The target is the RNA chaperone Hfq from Paraburkholderia, possibly a single domain of it. Its site comprises strand surfaces and adjoining loops, and the binder is an antibody Fv. The structures and binding effects described here are computed, and none is a measurement.

Target sequence: MATAVDEAQTCYLAELVSERKTIWVFLMNGIRLVGTVTSFDQYVIALQSIEGPQVIYKRAISTISEPFVRYETQADDRKTSRRRRARLTG

Starting Fv: VH: EVQLVESGGGLVQPGGSLRLSCAASGFTIDLIFMHWVRQAPGKGLEWVASILANDGLTYYADSVKGRFTISADTSKNTAYLQMNSLRAEDTAVYYCARDSHTIPGFTIEYWGQGTLVTVSS VL: DIQMTQSPSSLSASVGDRVTITCRASQSISNKLAWYQQKPGKAPKLLIYSASNLQSGVPSRFSGSRSGTDFTLTISSLQPEDFATYYCQQGYTIPLTFGQGTKVEIK

The predicted pose of the binder on its target:
Amino acid sequence: MATAVDEAQTCYLAELVSERKTIWVFLMNGIRLVGTVTSFDQYVIALQSIEGPQVIYKRAISTISEPFVRYETQADDRKTSRRRRARLTG
Amino acid sequence: EVQLVESGGGLVQPGGSLRLSCAASGFTIDLIFMHWVRQAPGKGLEWVASILANDGLTYYADSVKGRFTISADTSKNTAYLQMNSLRAEDTAVYYCARDSHTIPGFTIEYWGQGTLVTVSS
Amino acid sequence: DIQMTQSPSSLSASVGDRVTITCRASQSISNKLAWYQQKPGKAPKLLIYSASNLQSGVPSRFSGSRSGTDFTLTISSLQPEDFATYYCQQGYTIPLTFGQGTKVEIK
């Protein structure tokens, strides 16, 4: 039986597949990938990108977020808005 | 190979309209930000508009908001800039540009050759 | 809007000179700064991204650095093909904004 965290992750990923939203996938090594989630399972996410389909191991992912466009300027770094990011377990 | 080819520039009177096209090849335009950046003769670069076509996201510089419309036709892999109510200060070379897909933030990785728009009586 | 103040507006230099161009952001932009080179009649070309990373195919004589909101493009030994106009651009927020440019001319 999945834990509450596993259920939230599955629900989130299923929503991404259904909505076909463009997302940013930040890998643990600092690389950003851009695309739509086409499918997923326990271990991987399938991403359709401008470079074609990719399969990404969940363990390689640091954060998934929607593309954010900063609209408000800040006087300095400490006032900068930050996007919330989801962390995946796998 | 990534290529961006702008077209549709020309001479137009103040108050007129013009539609620019940016034909993209080597990638699909729906999953990446596309930008229009202009450069008045002898002047610097000015961002005009951006689109993320898959999500319907569009953004405009204050100087063109309400007059210009950025759009894309993903079946033709082409972005457009519809320019209405043109003014003399809109005279510039208009570049189509593609954002980087791997660099966080907005960084223009590819530029087209530009198309000249001249707004003059 | 984030303003990018670039200096100098122009400079004259000889082949072999070390050239430094600075760009200051009106607020924090993290490392979201790019440098472009533009030759007359041509589109801009990306040189440096994320403040300090060299774009593929760009000679190693180009480098970028950041200190807070101050950014620097350095050409360690100017070559004949480096005479051009250089622009910084912040990519932290919309609207995207550019410095006004620095024209590097032959002395």

Numbering is sequential along each chain. Every variant is compared with the template, the best design so far, which is initially the starting Fv.

The first variant combines heavy-chain L31D+R98L+P104G with light-chain S28N. L31 packs against target S49, R98 grazes target I50, P104 grazes target F26 and R32, and S28 has no steady partner. Predicted affinity is much lower. No reliable pose emerges, so no single replacement can be blamed.

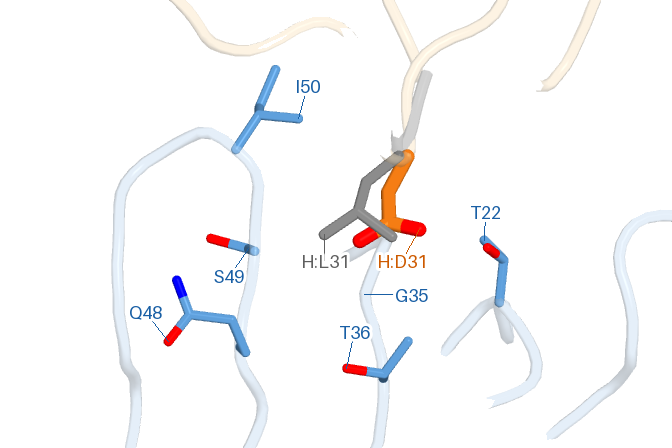
Heavy-chain L31D overlaid on the template's pose near target T22, S49 and I50, with the old side chain gray, the new one orange and target residues blue. Only one of the repeated predictions is pictured each time, with dashes for its possible hydrogen bonds; the text counts only contacts that most of the models share.

Heavy-chain N54G removes an amide that hydrogen-bonds to target T22 and the backbone of target R20. This is predicted to impair binding severely. The complex has no dependable pose, probably because glycine offers no side chain to hold this target loop.

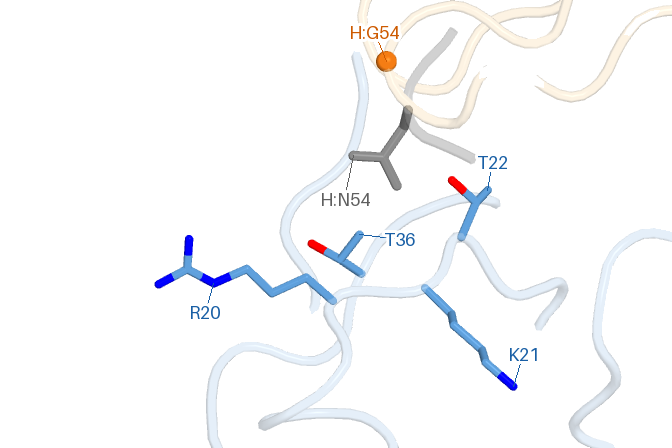
Heavy-chain N54G overlaid on the template's pose beside target R20, K21 and T22.

Heavy-chain L31F is joined by light-chain S30G+Y92S+I94F. L31 touches target S49, S30 has no regular contact, Y92 rests on target R70, and I94 packs against target V69 while pairing backbones with R70. The combination is computed to be unfavorable. Its pose is too uncertain for contacts to explain why.

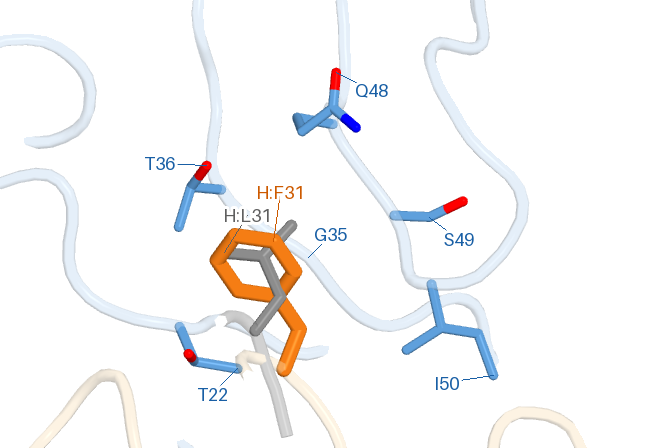
Heavy-chain L31F near target G35, S49 and I50.

In heavy-chain L52M+D55F+T102S with light-chain Y92V, L52 lies against target T22 and P67, D55 hydrogen-bonds to T22's side chain and backbone, T102 brushes target R32, and Y92 meets target R70. The variant is far inferior by the score and has no settled pose. Phenylalanine cannot reproduce the aspartate's hydrogen bonds, one possible cause among several.

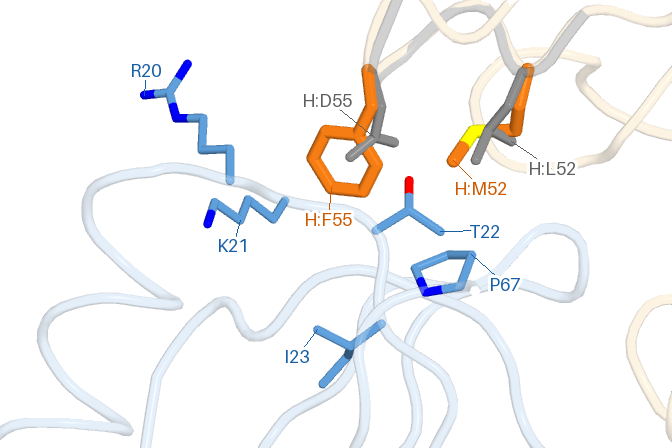
Heavy-chain D55F+L52M overlaid on the template's pose near target K21, T22 and P67.

Heavy-chain L52R+D99I+P104T comes with light-chain Y92D. L52 contacts target T22 and P67, D99 and P104 skim target R32, P104 also skims target F26, and Y92 contacts target R70. These replacements are predicted to diminish binding greatly. Without a credible pose, the cause remains open.

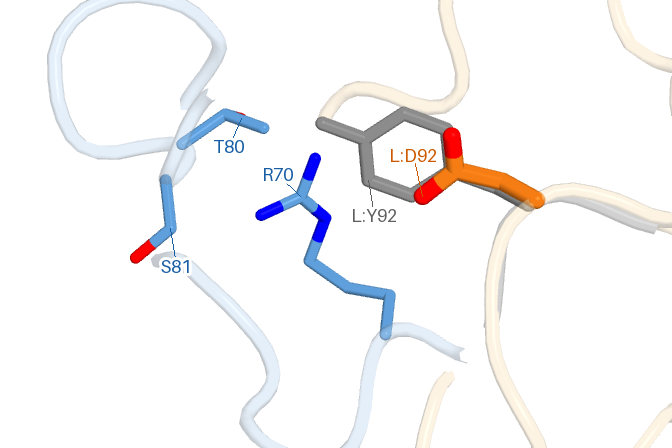
Light-chain Y92D overlaid on the template's pose near target R70.

Heavy-chain D99E lengthens a CDR-H3 acid that only brushes target R32. Predicted affinity is much higher, and this becomes the template. E99 forms a salt bridge with R32, and the pose shifts. Heavy-chain F33 now packs against target W24, while the heavy-chain G105 backbone and light-chain K32 engage target Y71. Heavy-chain L31 leaves target S49, heavy-chain Y59 leaves Y71, and heavy-chain I103 loses its backbone bond to R32. The extra methylene probably lets the charges pair in a pose that suits these aromatic target residues.

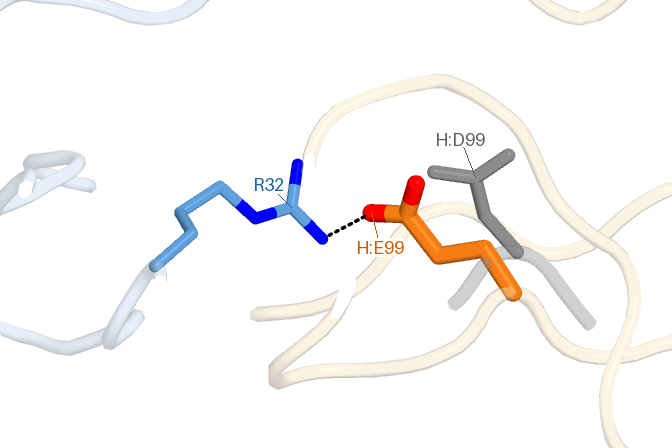
Heavy-chain D99E beside target R32.

Heavy-chain I32R puts a charge where isoleucine packs against target I50. It is computed to be strongly unfavorable. No convincing pose is found, plausibly because a guanidinium group is costly to bury against a hydrocarbon side chain.

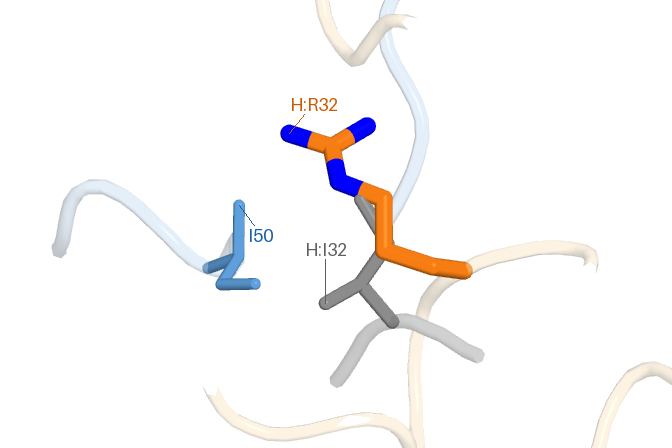
Heavy-chain I32R beside target I50.

Light-chain Y92F removes the hydroxyl from a residue that now lies along target R70, Y71 and E72, bonding to the Y71 backbone through both side chain and backbone. The replacement is predicted to improve binding and is carried forward. F92 keeps the packing and backbone pairing, gives up the side-chain bond, and adds target T73. Close packing here seems to matter more than the hydroxyl.

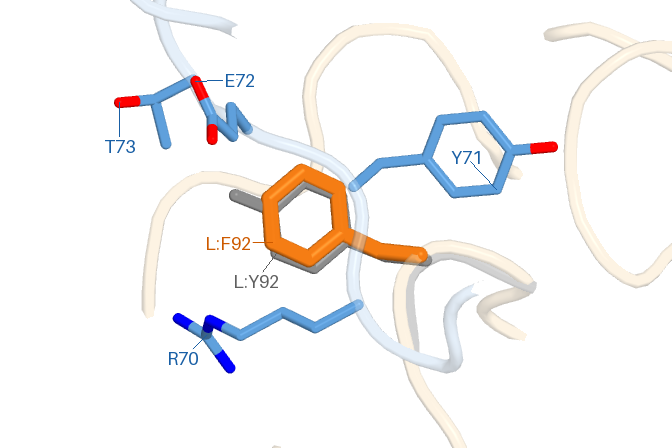
Light-chain Y92F along target R70, Y71, E72 and T73.

Heavy-chain G105Y adds a ring to a residue whose backbone hydrogen-bonds to target Y71. Predicted affinity is lower. Y105 finds no lasting partner, and Y71 loses its packing with heavy-chain F106 and light-chain K32 and its backbone pairing with light-chain F92. New contacts, from heavy-chain Y59 to Y71 and light-chain T93 and I94 to target R70, apparently fail to compensate. Glycine likely leaves the room Y71 needs.

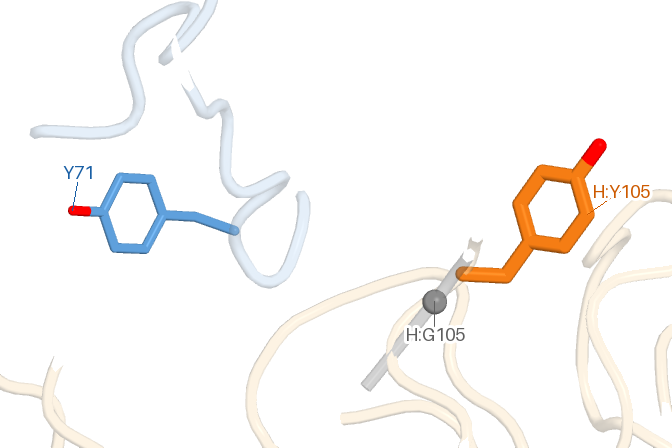
Heavy-chain G105Y beside target Y71.

Heavy-chain I32L+L52V+P104V is paired with light-chain S28E. I32 packs against target I50, and L52 against target T22 and P67. P104 only grazes target F26, G30, R32 and Y71, as S28 does target T73. This variant is superior by the score and becomes the template. L32 adds target V34, V52 keeps only T22, V104 packs against target F26, I31 and Y71, and E28 rests on T73. Heavy-chain L31 gains T22 and heavy-chain L57 picks up P67, while heavy-chain T102 lets go of target I31. Fuller nonpolar packing may explain the gain, though no replacement is isolated.

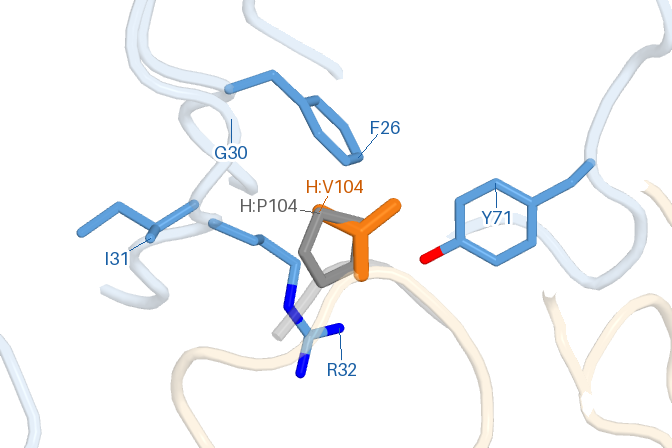
Heavy-chain P104V among target F26, I31, R32 and Y71.

Heavy-chain E99D+V104P accompanies light-chain F92Y+T93D. E99 bridges to target R32, V104 contacts target F26, I31 and Y71, F92 lines target R70 through T73, and T93 touches R70 and bonds to the backbone of target V69. The set is predicted to impair binding heavily. The pose shifts, leaving P104 with glancing contacts, Y92 and D93 merely brushing target F68, and heavy-chain G105 without its bond to Y71. D99 still bridges to R32, so that bridge alone seems insufficient without the surrounding packing.

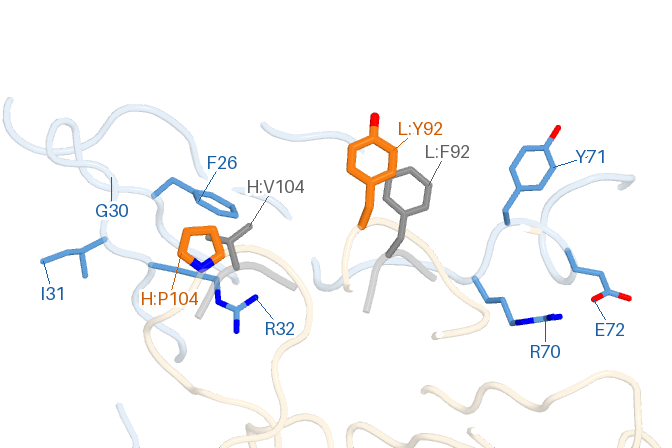
Light-chain F92Y and heavy-chain V104P near target F26, R32, R70 and Y71.

Heavy-chain F33N replaces the ring that packs against target W24. Predicted affinity is far lower, with no trustworthy pose. A small polar amide presumably cannot cover the indole as phenylalanine does.

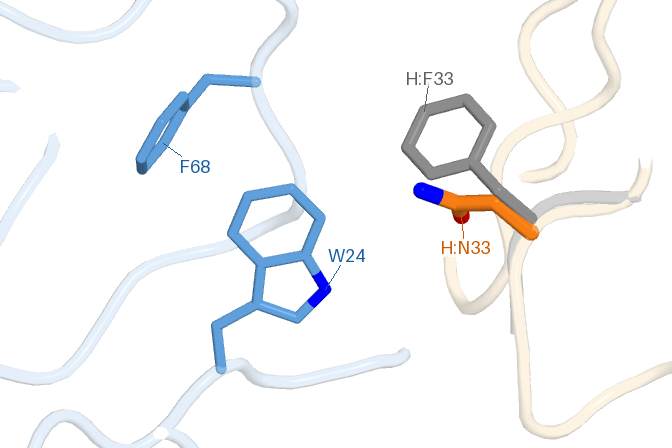
Heavy-chain F33N overlaid on the template's pose near target W24 and F68.

Heavy-chain F106R alters a residue nestled against target W24, V69 and Y71. This is predicted to diminish binding sharply. The pose is unresolved, which suggests that this largely nonpolar cluster accommodates a flexible cation poorly.

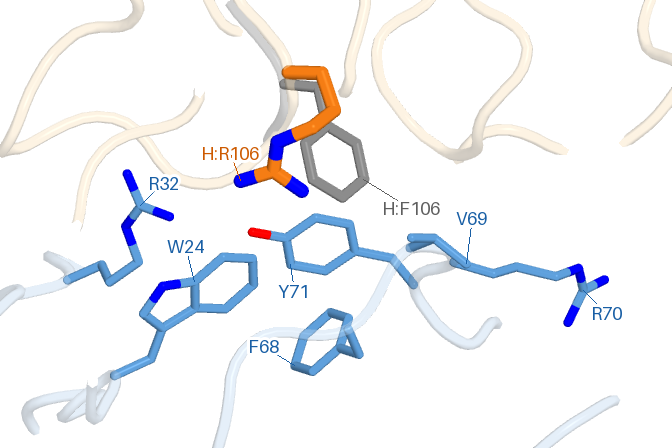
Heavy-chain F106R overlaid on the template's pose among target W24, V69 and Y71.

Heavy-chain N54S shortens the side chain bonded to target T22 and the target R20 backbone. The variant is markedly inferior by the score. Serine keeps only the T22 bond, heavy-chain D55 loses its hydrogen bonds to T22, and heavy-chain L31 leaves target G35. Together with the glycine result, this suggests that asparagine's reach supports the whole local network.

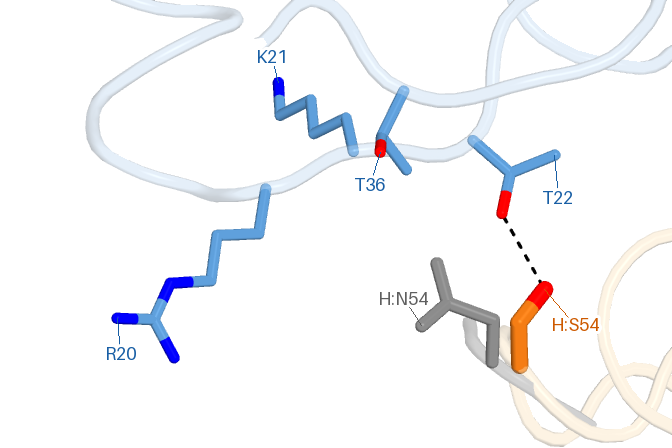
Heavy-chain N54S beside target R20, K21 and T22.

Heavy-chain F33W+Y59V+R98E+S100Q changes residues that respectively pack against target W24, pack against target V69, graze target I50 and make a backbone bond to target R32. It is computed to be highly unfavorable. The Fv adopts a different pose, where W33 skims target R84 and the other replacements have no stable contact. Their individual effects cannot be separated.

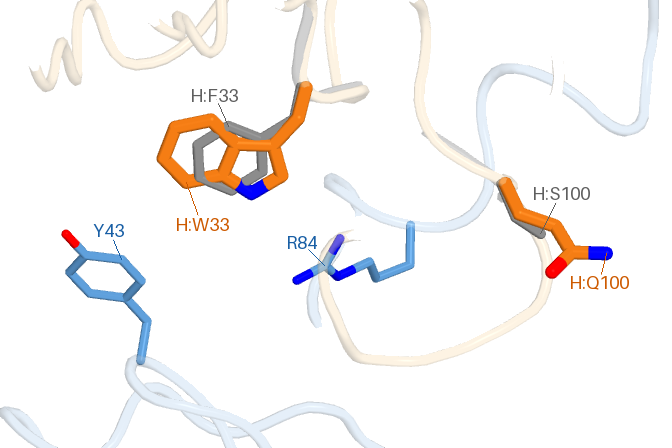
Heavy-chain F33W+S100Q near target Y43 and R84, with the template overlaid on the new pose.

Light-chain F92M exchanges the ring lying along target R70 through T73 for a flexible thioether. Predicted affinity is essentially unchanged, and the template stays. M92 retains the Y71 backbone pairing and packs against target Y71, E72 and T73, although it leaves R70 and light-chain T93 loses its bond to target V69. Nonpolar bulk appears sufficient without aromaticity.

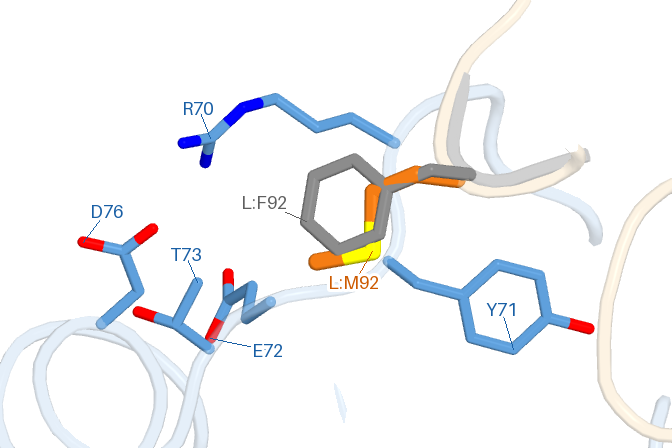
Light-chain F92M along target R70, Y71, E72 and T73.

The best design carries heavy-chain I32L+L52V+D99E+P104V and light-chain S28E+Y92F. Its modelled interface is confident, and its predicted affinity is far higher than the starting Fv's.

Final Fv: VH: EVQLVESGGGLVQPGGSLRLSCAASGFTIDLLFMHWVRQAPGKGLEWVASIVANDGLTYYADSVKGRFTISADTSKNTAYLQMNSLRAEDTAVYYCARESHTIVGFTIEYWGQGTLVTVSS VL: DIQMTQSPSSLSASVGDRVTITCRASQEISNKLAWYQQKPGKAPKLLIYSASNLQSGVPSRFSGSRSGTDFTLTISSLQPEDFATYYCQQGFTIPLTFGQGTKVEIK

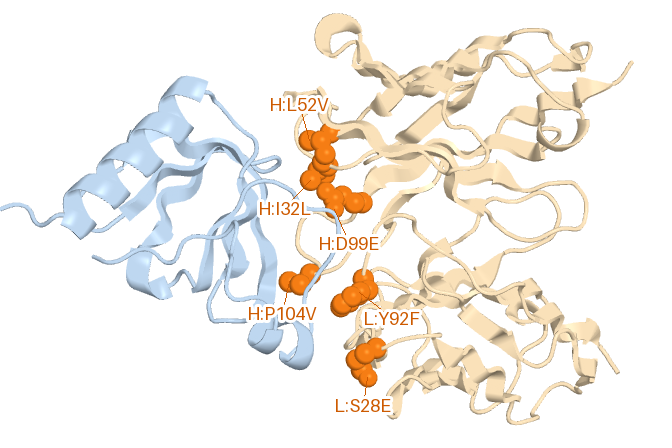
The final complex, with the target pale blue, the binder pale orange and side chains that differ from the start as orange spheres.

For this target, the predictions favor glutamate at heavy-chain 99 to meet target R32, and phenylalanines at heavy-chain 33 and 106 to cover target W24, V69 and Y71. Around Y71 they favor glycine at heavy-chain 105 and phenylalanine or methionine at light-chain 92. At target R20 and T22 they favor asparagine at heavy-chain 54, alongside the hydrogen bonds of heavy-chain D55. Aliphatic side chains appear to suit heavy-chain 32, facing target V34 and I50, and heavy-chain 104, facing target F26 and I31, although leucine and valine there succeed only within a group. The predictions argue against arginine at heavy-chain 32 or 106, a small polar residue at 33, a shorter side chain at 54, and a bulky ring at 105.